# Mutating a nanobody against a Neptunitalea chrysea protein

The target is a secretion system C-terminal sorting domain-containing protein from Neptunitalea chrysea.

Target sequence: MNISQLHTPINYSSDCALGVDVVEGNQTIAVYPNPTSNFITIDTPMDIDYIELYDLTGRKLNTFYTGFEKLPLDCAKGTYLLKMYASVLETKKVVVR

Starting nanobody: EVQLVESGGGVVQPGGSLRLSCAASGSFSSINVMAWYRQAPGKQRELVALIFGEDVTDSADSVKGRFTISRVNAKDTVYLQMNSLRPEDTALYYCYMLDFGYPGTPTYWGQGTLVTVSS

Backbone model:
């Protein structure tokens, strides 16, 4: 269970896809596909404790403790935030189409 | 600590327009949602509109087509342009921020600015 890329700045495409590209010499958490229709993969060498999925109003929709190779995003089309708790907190925007 | 200061409220006739501003100051991450809520007398506080970044927005059905939320990334200010105002839009309007860049996802409220729509 690994996520290879992370980081504070996240690039995001214009139609509610990932709006901030995570670009660092030490990016460690990657999230793909983004946009997605049904699932995402978290790719990182970090040990992820758990992941929280939020809508933009701050409502927590799910918490994932395992299965980061294929996280099901069973939610309506829209923009969401994925908070990943490891040695540090990382937050990424995820778009479901 | 984040402080949110609203301005732009006032008294306006039905069909009129107002523009609310919310200036954010303090220490907050770039991964935040800003929003406007309102509370009319005797009612629960309700979401009016929210914005993430400059272009991801949503608004309540009751204000659709009439209210527009906006934000410039170089400024820590969010606006609510309110057009075609109706008496039922009379409420105390609050600025709100939800900061997804921190554990616990801290939230902040402004003090509110009053909008009165009456003839």

Every structure and binding effect here is a computed prediction, plausible but never measured.

## Candidate 1: Y102→L

Mutating Y102→L in the nanobody's CDR3 leaves predicted affinity about the same. Both residues hydrogen-bond to target K83 through their backbone, which may explain why the aromatic ring is dispensable. Binder F100 adds a backbone bond to K83 without evident benefit. The starting sequence remains the working design.

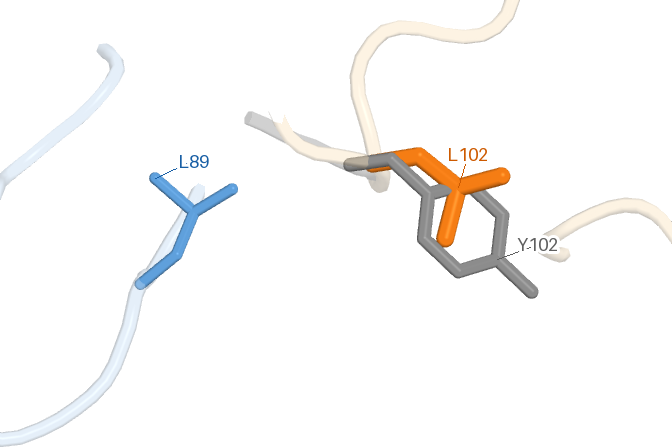
Y102→L near target L89, with the old side chain gray, the new one orange and target residues blue. The close-ups each come from a single predicted structure, whose polar contacts are dashed; the text goes by what most predictions agree on, which may be fewer bonds.

## Candidate 2: I31→H, L50→W, V56→M

Combining I31→H in CDR1 with L50→W and V56→M in CDR2 is predicted to diminish binding. The nanobody docks differently. W50 reaches target T79 as well as L56, but H31 loses target T91 and M56 loses T79. The larger side chains may not fit the original arrangement, and none is kept.

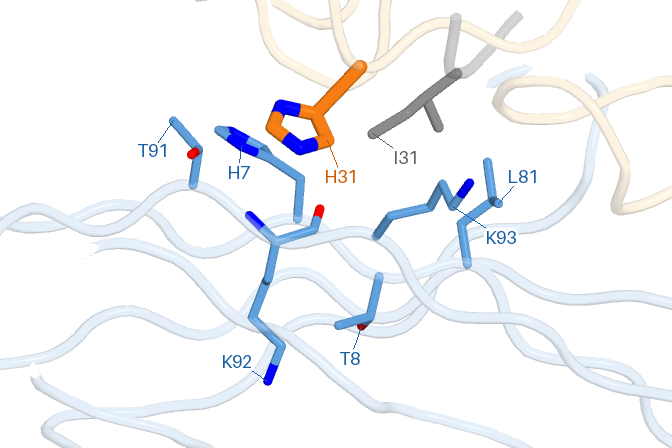
I31→H with target residues including L81, T91 and K93.

## Candidate 3: G101→A

With G101→A in CDR3, the nanobody is predicted to bind more tightly. Glycine and alanine both merely graze target L89 and T91, so the contacts don't explain the gain. Alanine might steady the loop by restricting its backbone. A101 joins the working design.

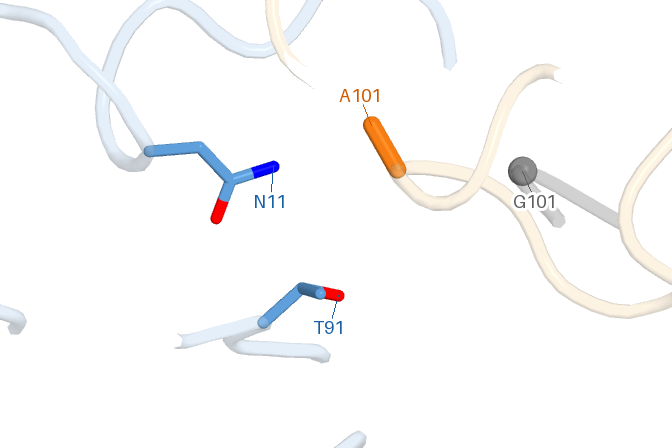
G101→A with target N11 and T91.

## Candidate 4: F52→L, V56→D, D58→Q

The CDR2 mutations F52→L, V56→D and D58→Q give much lower predicted affinity. D56 forms a salt bridge with target K93, and Q58 hydrogen-bonds to target T79 and K93. However, the pose shifts: position 52 leaves target L56 and L81, and binder V33, L98 and F100 lose their contacts with the target's L56–G58 loop. The new polar bonds apparently cannot repay the lost packing, and the set is dropped.

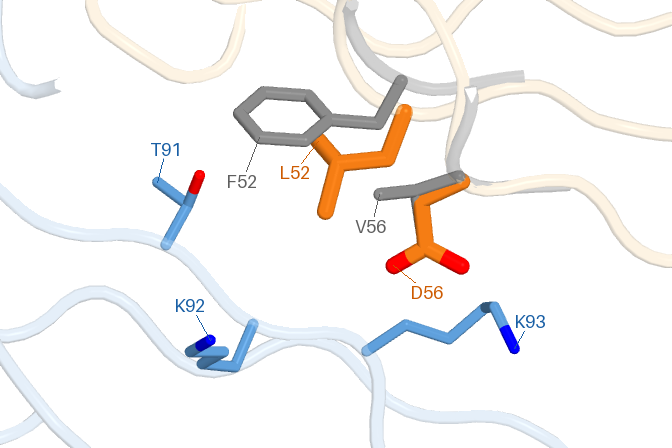
F52→L and V56→D near target T91, K92 and K93, with the old binder laid onto the new pose.

## Candidate 5: S27→N, L98→T, F100→L, T105→V

S27→N in CDR1, together with L98→T, F100→L and T105→V in CDR3, is predicted to diminish binding sharply. No reliable pose emerges, so only the old contacts offer clues. In the working design, L98 rests on target T57 and G58, F100 covers Y54, G58 and L81, and T105 hydrogen-bonds to K83. Shrinking two packing residues while removing a hydroxyl plausibly undermines that patch.

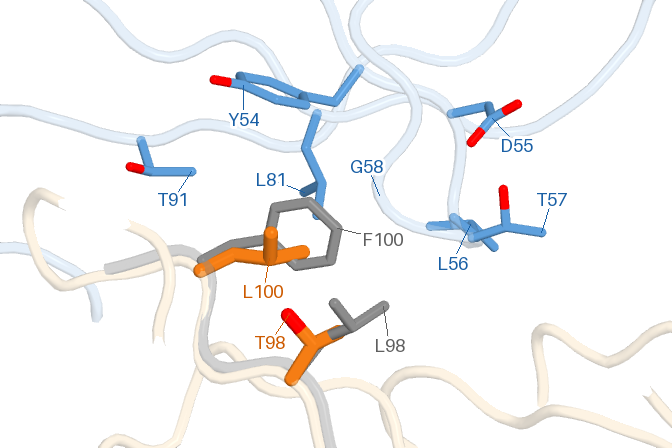
F100→L and L98→T laid onto the earlier pose, near target Y54–G58, L81 and T91.

## Candidate 6: S27→K, S30→R, V33→Y, L50→F

Predicted affinity is far lower with S27→K, S30→R and V33→Y in CDR1 plus L50→F in CDR2. The candidate cannot be placed with confidence. Binder V33 and L50 normally share target L56, where two aromatic rings might crowd each other. The serines have no stable target contacts, but their positively charged replacements could also contribute.

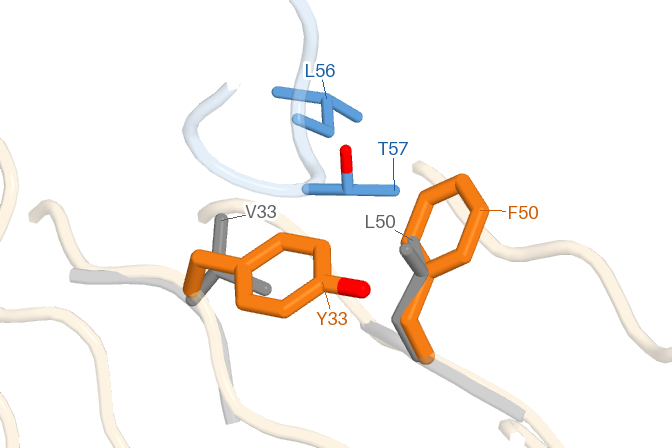
L50→F and V33→Y superimposed on the earlier pose, beside target L56 and T57.

## Candidate 7: I31→D, F52→L, G104→D, T105→V

A candidate carrying I31→D, F52→L, G104→D and T105→V, spread over all three CDRs, is predicted to bind much more weakly. It adopts another pose, with D31 against target H7 instead of T91, and L52 against P9 instead of L56, L81 and K93. V105 trades the hydrogen bond to target K83 for packing on Y54 and G58. Aspartate is costly to bury without a partner, which may disfavor the original pose.

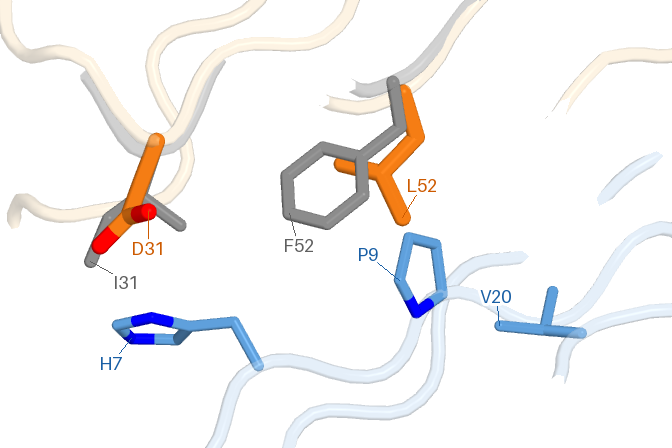
F52→L and I31→D near target H7, P9 and V20, with the old binder laid onto the new pose.

## Candidate 8: S30→T, F100→W, G104→H

S30→T in CDR1 with F100→W and G104→H in CDR3 lowers predicted affinity steeply, leaving no trustworthy pose. In the working design, F100 already lies against target Y54, G58 and L81, while G104 skims K83. There may be too little room for larger side chains, though the three effects cannot be separated.

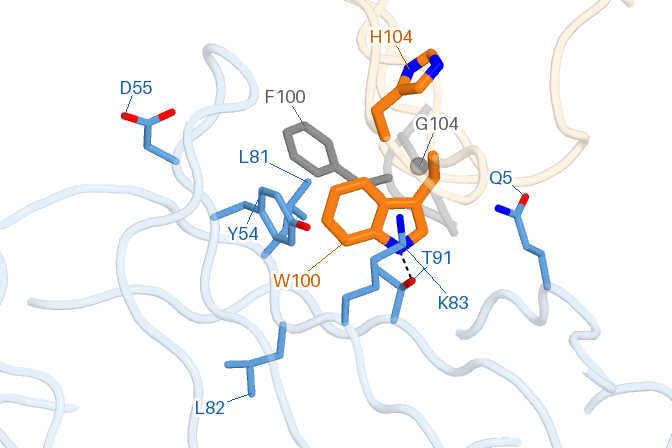
F100→W and G104→H with target residues including Y54, L81, K83 and T91.

## Candidate 9: S27→Y, L50→W, L98→H, Y102→T

Together, S27→Y, L50→W, L98→H and Y102→T are predicted to weaken binding greatly. The resulting pose is too uncertain to read. Two of the replaced residues sit on the same target loop, L50 on L56 and L98 on T57 and G58, so disturbing both may be costly. W50 has now appeared in two weaker candidates, though never alone.

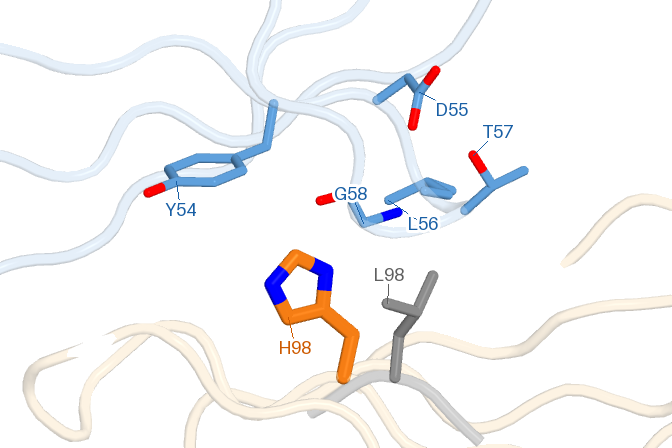
L98→H beside the target stretch from Y54 to G58.

## Candidate 10: P103→L

The single CDR3 mutation P103→L lowers predicted affinity. Leucine meets target Y85 and L89 just as proline does, and binder F100 even gains a backbone hydrogen bond to target K83. The contacts leave the decline unexplained. Perhaps leucine gives up proline's rigidity without adding a useful interaction of its own. P103 stays.

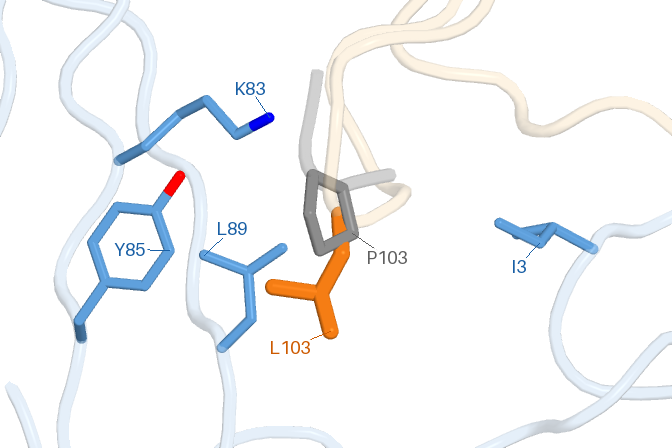
P103→L with target I3, K83, Y85 and L89.

## Candidate 11: P103→R, T105→V, P106→N

Changing CDR3 with P103→R, T105→V and P106→N is predicted to diminish binding severely. In a shifted pose, R103 loses target Y85 and only brushes L89. V105 contacts target Y54 and K83 but lacks threonine's hydrogen bond. The backbone bonds from binder F100 to target T91 and from Y102 to K83 also disappear, although A101 gains one to K83. The loop seems to have slipped out of alignment with the target's strands.

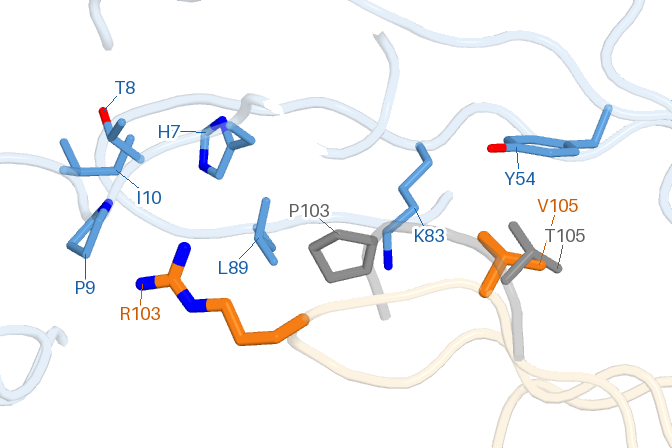
P103→R and T105→V with target residues including Y54, K83 and L89, the old binder laid onto the new pose.

## Candidate 12: S30→R

On its own, S30→R in CDR1 makes predicted affinity much lower. Neither residue holds a lasting target contact, so the cause is unclear. Still, the nanobody moves, separating binder V56 from target T79, L98 from T57 and F100 from G58. This mutation may account for some of candidate 6's decline.

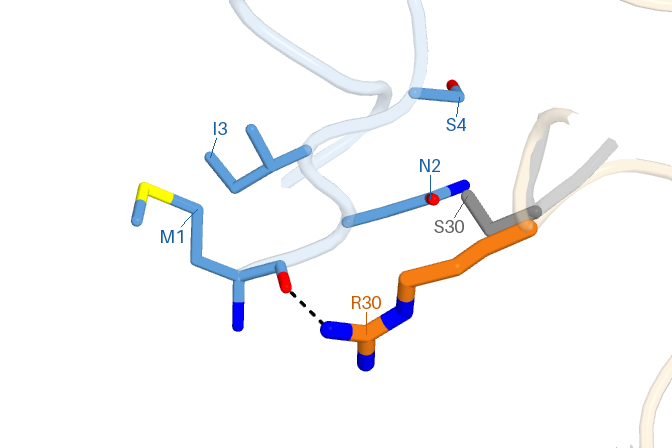
S30→R near target M1–S4, with the old binder laid onto the new pose.

## Candidate 13: I31→D, A101→L, T105→V, P106→S

With I31→D in CDR1 and A101→L, T105→V and P106→S in CDR3, the nanobody is predicted to bind far more weakly. It docks differently, and D31 keeps only a trace of isoleucine's contact with target T91. The larger L101 scarcely reaches target K83, while V105 again exchanges the K83 hydrogen bond for Y54 and G58. Sharing I31→D and T105→V with candidate 7 makes both suspect, without isolating either.

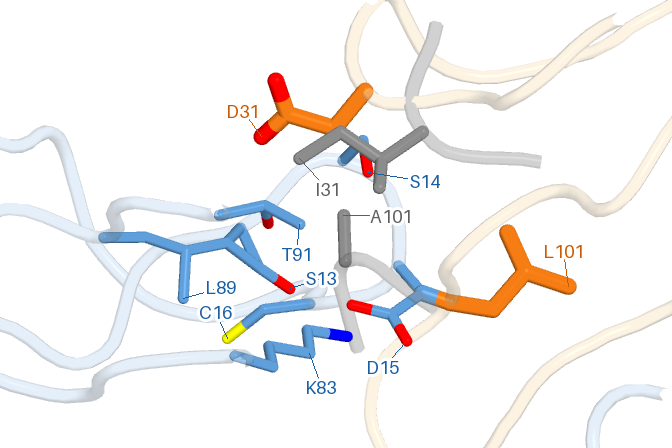
I31→D and A101→L with target residues including K83, L89 and T91.

## Candidate 14: F52→Y

Adding a hydroxyl through F52→Y in CDR2 is predicted to diminish binding. Tyrosine retains the contacts with target L56, L81 and K93, but the pose shifts. A polar group may be unwelcome beside two leucines. The working design is still candidate 3.

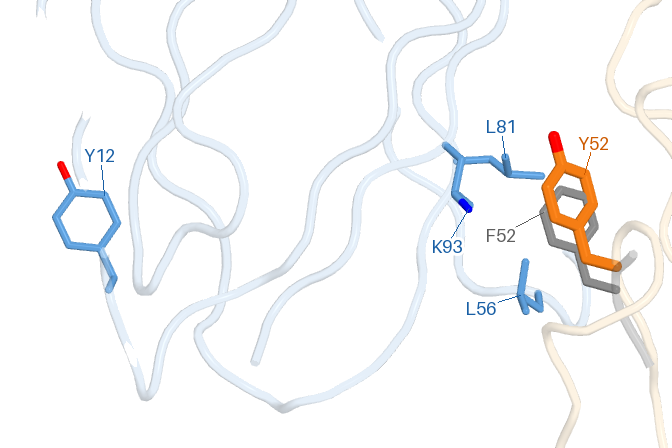
F52→Y with target Y12, L56, L81 and K93.

## Candidate 15: F52→L, D58→Q, A101→G

Predicted affinity is higher with F52→L and D58→Q in CDR2 and the reversion A101→G in CDR3. The contacts give little hint why. L52 keeps target K93 but loses L56 and L81, Q58 only grazes target L56, and position 101 remains marginal. All three mutations enter the working design.

Candidate 4 also has L52 and Q58, but alongside D56 and A101, so the residues accompanying this pair appear to matter greatly.

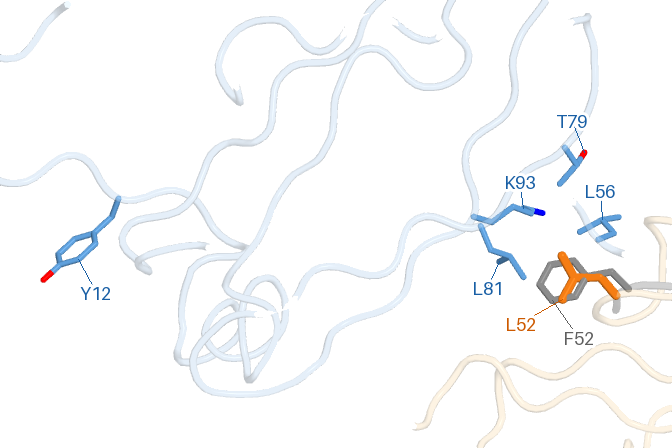
F52→L with target Y12, L56, T79, L81 and K93.

## Candidate 16: V56→D, L98→H, P103→R, P106→N

V56→D in CDR2, joined by L98→H, P103→R and P106→N in CDR3, is predicted to boost binding. D56 preserves valine's packing against target T79, adds a hydrogen bond to it and forms a salt bridge with K93. R103 lies along target Y85 as well as proline's partner L89, and hydrogen-bonds to the A86 backbone. Arginine's long hydrocarbon stem and polar tip suit that double role.

As the pose shifts, binder L52 regains target L56 and L81, and L50 reaches T57. In exchange, H98 largely withdraws from target T57 and G58, F100 leaves G58, and T105 loses its bond to K83. Position 106 still has no steady partner. The gains apparently outweigh the losses, and all four mutations carry forward, although each has appeared in a much weaker combination.

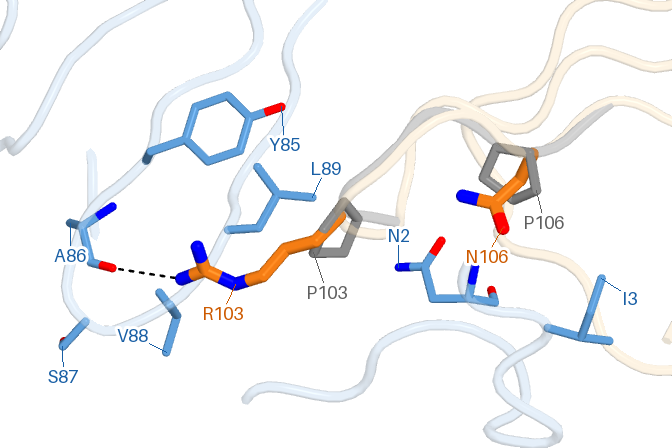
P103→R and P106→N with target residues including Y85–L89, the old binder laid onto the new pose.

## Candidate 17: D56→V, G104→D, N106→G

The combination of D56→V in CDR2 with G104→D and N106→G in CDR3 has far lower predicted affinity. V56 still touches target T79 but cannot supply the hydrogen bond or the K93 salt bridge. D104 loses the backbone bond that G104 now makes to target K83, and position 106 stays unengaged. The pose shifts, pulling binder L52 off target L56 and L81. New contacts from binder V33, Y96 and H98 to the target's L56–G58 loop do not seem to compensate.

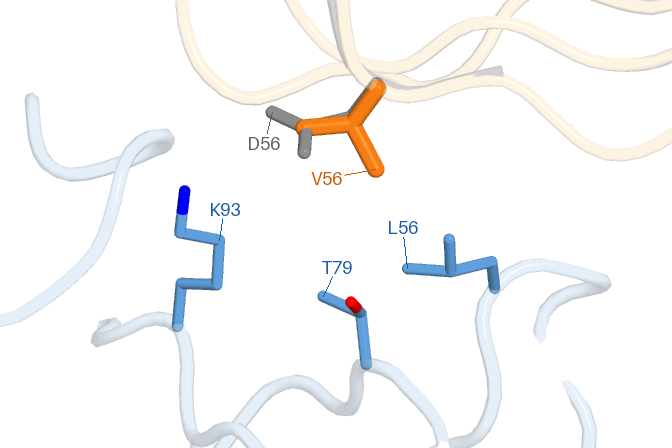
D56→V near target L56, T79 and K93, with the old binder laid onto the new pose.

## The resulting design: F52→L, V56→D, D58→Q, L98→H, P103→R, P106→N

Candidate 16 is the best overall. Its interface is confidently modelled, and it is predicted to bind far more tightly than the starting nanobody.

Final sequence: EVQLVESGGGVVQPGGSLRLSCAASGSFSSINVMAWYRQAPGKQRELVALILGEDDTQSADSVKGRFTISRVNAKDTVYLQMNSLRPEDTALYYCYMHDFGYRGTNTYWGQGTLVTVSS

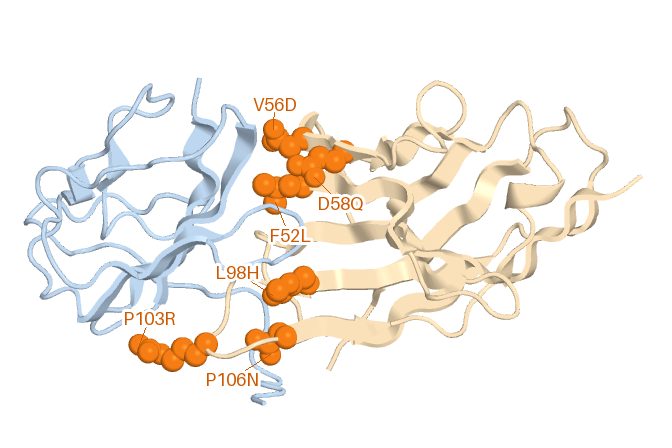
The whole final complex, with the target pale blue, the binder pale orange and side chains that differ from the start as orange spheres.

## What this target wants from a binder

The predictions favor a hydrophobic center of moderately sized side chains: binder I31 on target T91, L50 on L56 and T57, L52 on L56, L81 and K93, and F100 on Y54 and L81.

Around it, they favor charged residues with specific partners. Binder D56 pairs with target T79 and K93, while R103 spans Y85 and L89 and bonds to A86. Both help as part of a combination, and neither is tested alone. CDR3 also holds on through its backbone, from F100 to target T91 and from Y102 and G104 to K83. Position 102 accepts leucine in the starting design, so loop shape may matter more there than the side chain.

The predictions disfavor tyrosine at binder position 52, leucine at 103 and especially arginine at 30, each tested singly. Combined mutations suggest, less certainly, avoiding aromatics at 33 and 50, polar replacements for I31, substitutes for F100 or G104, and valine at 105. Above all, they favor new polar contacts that leave the central packing and backbone bonds in place.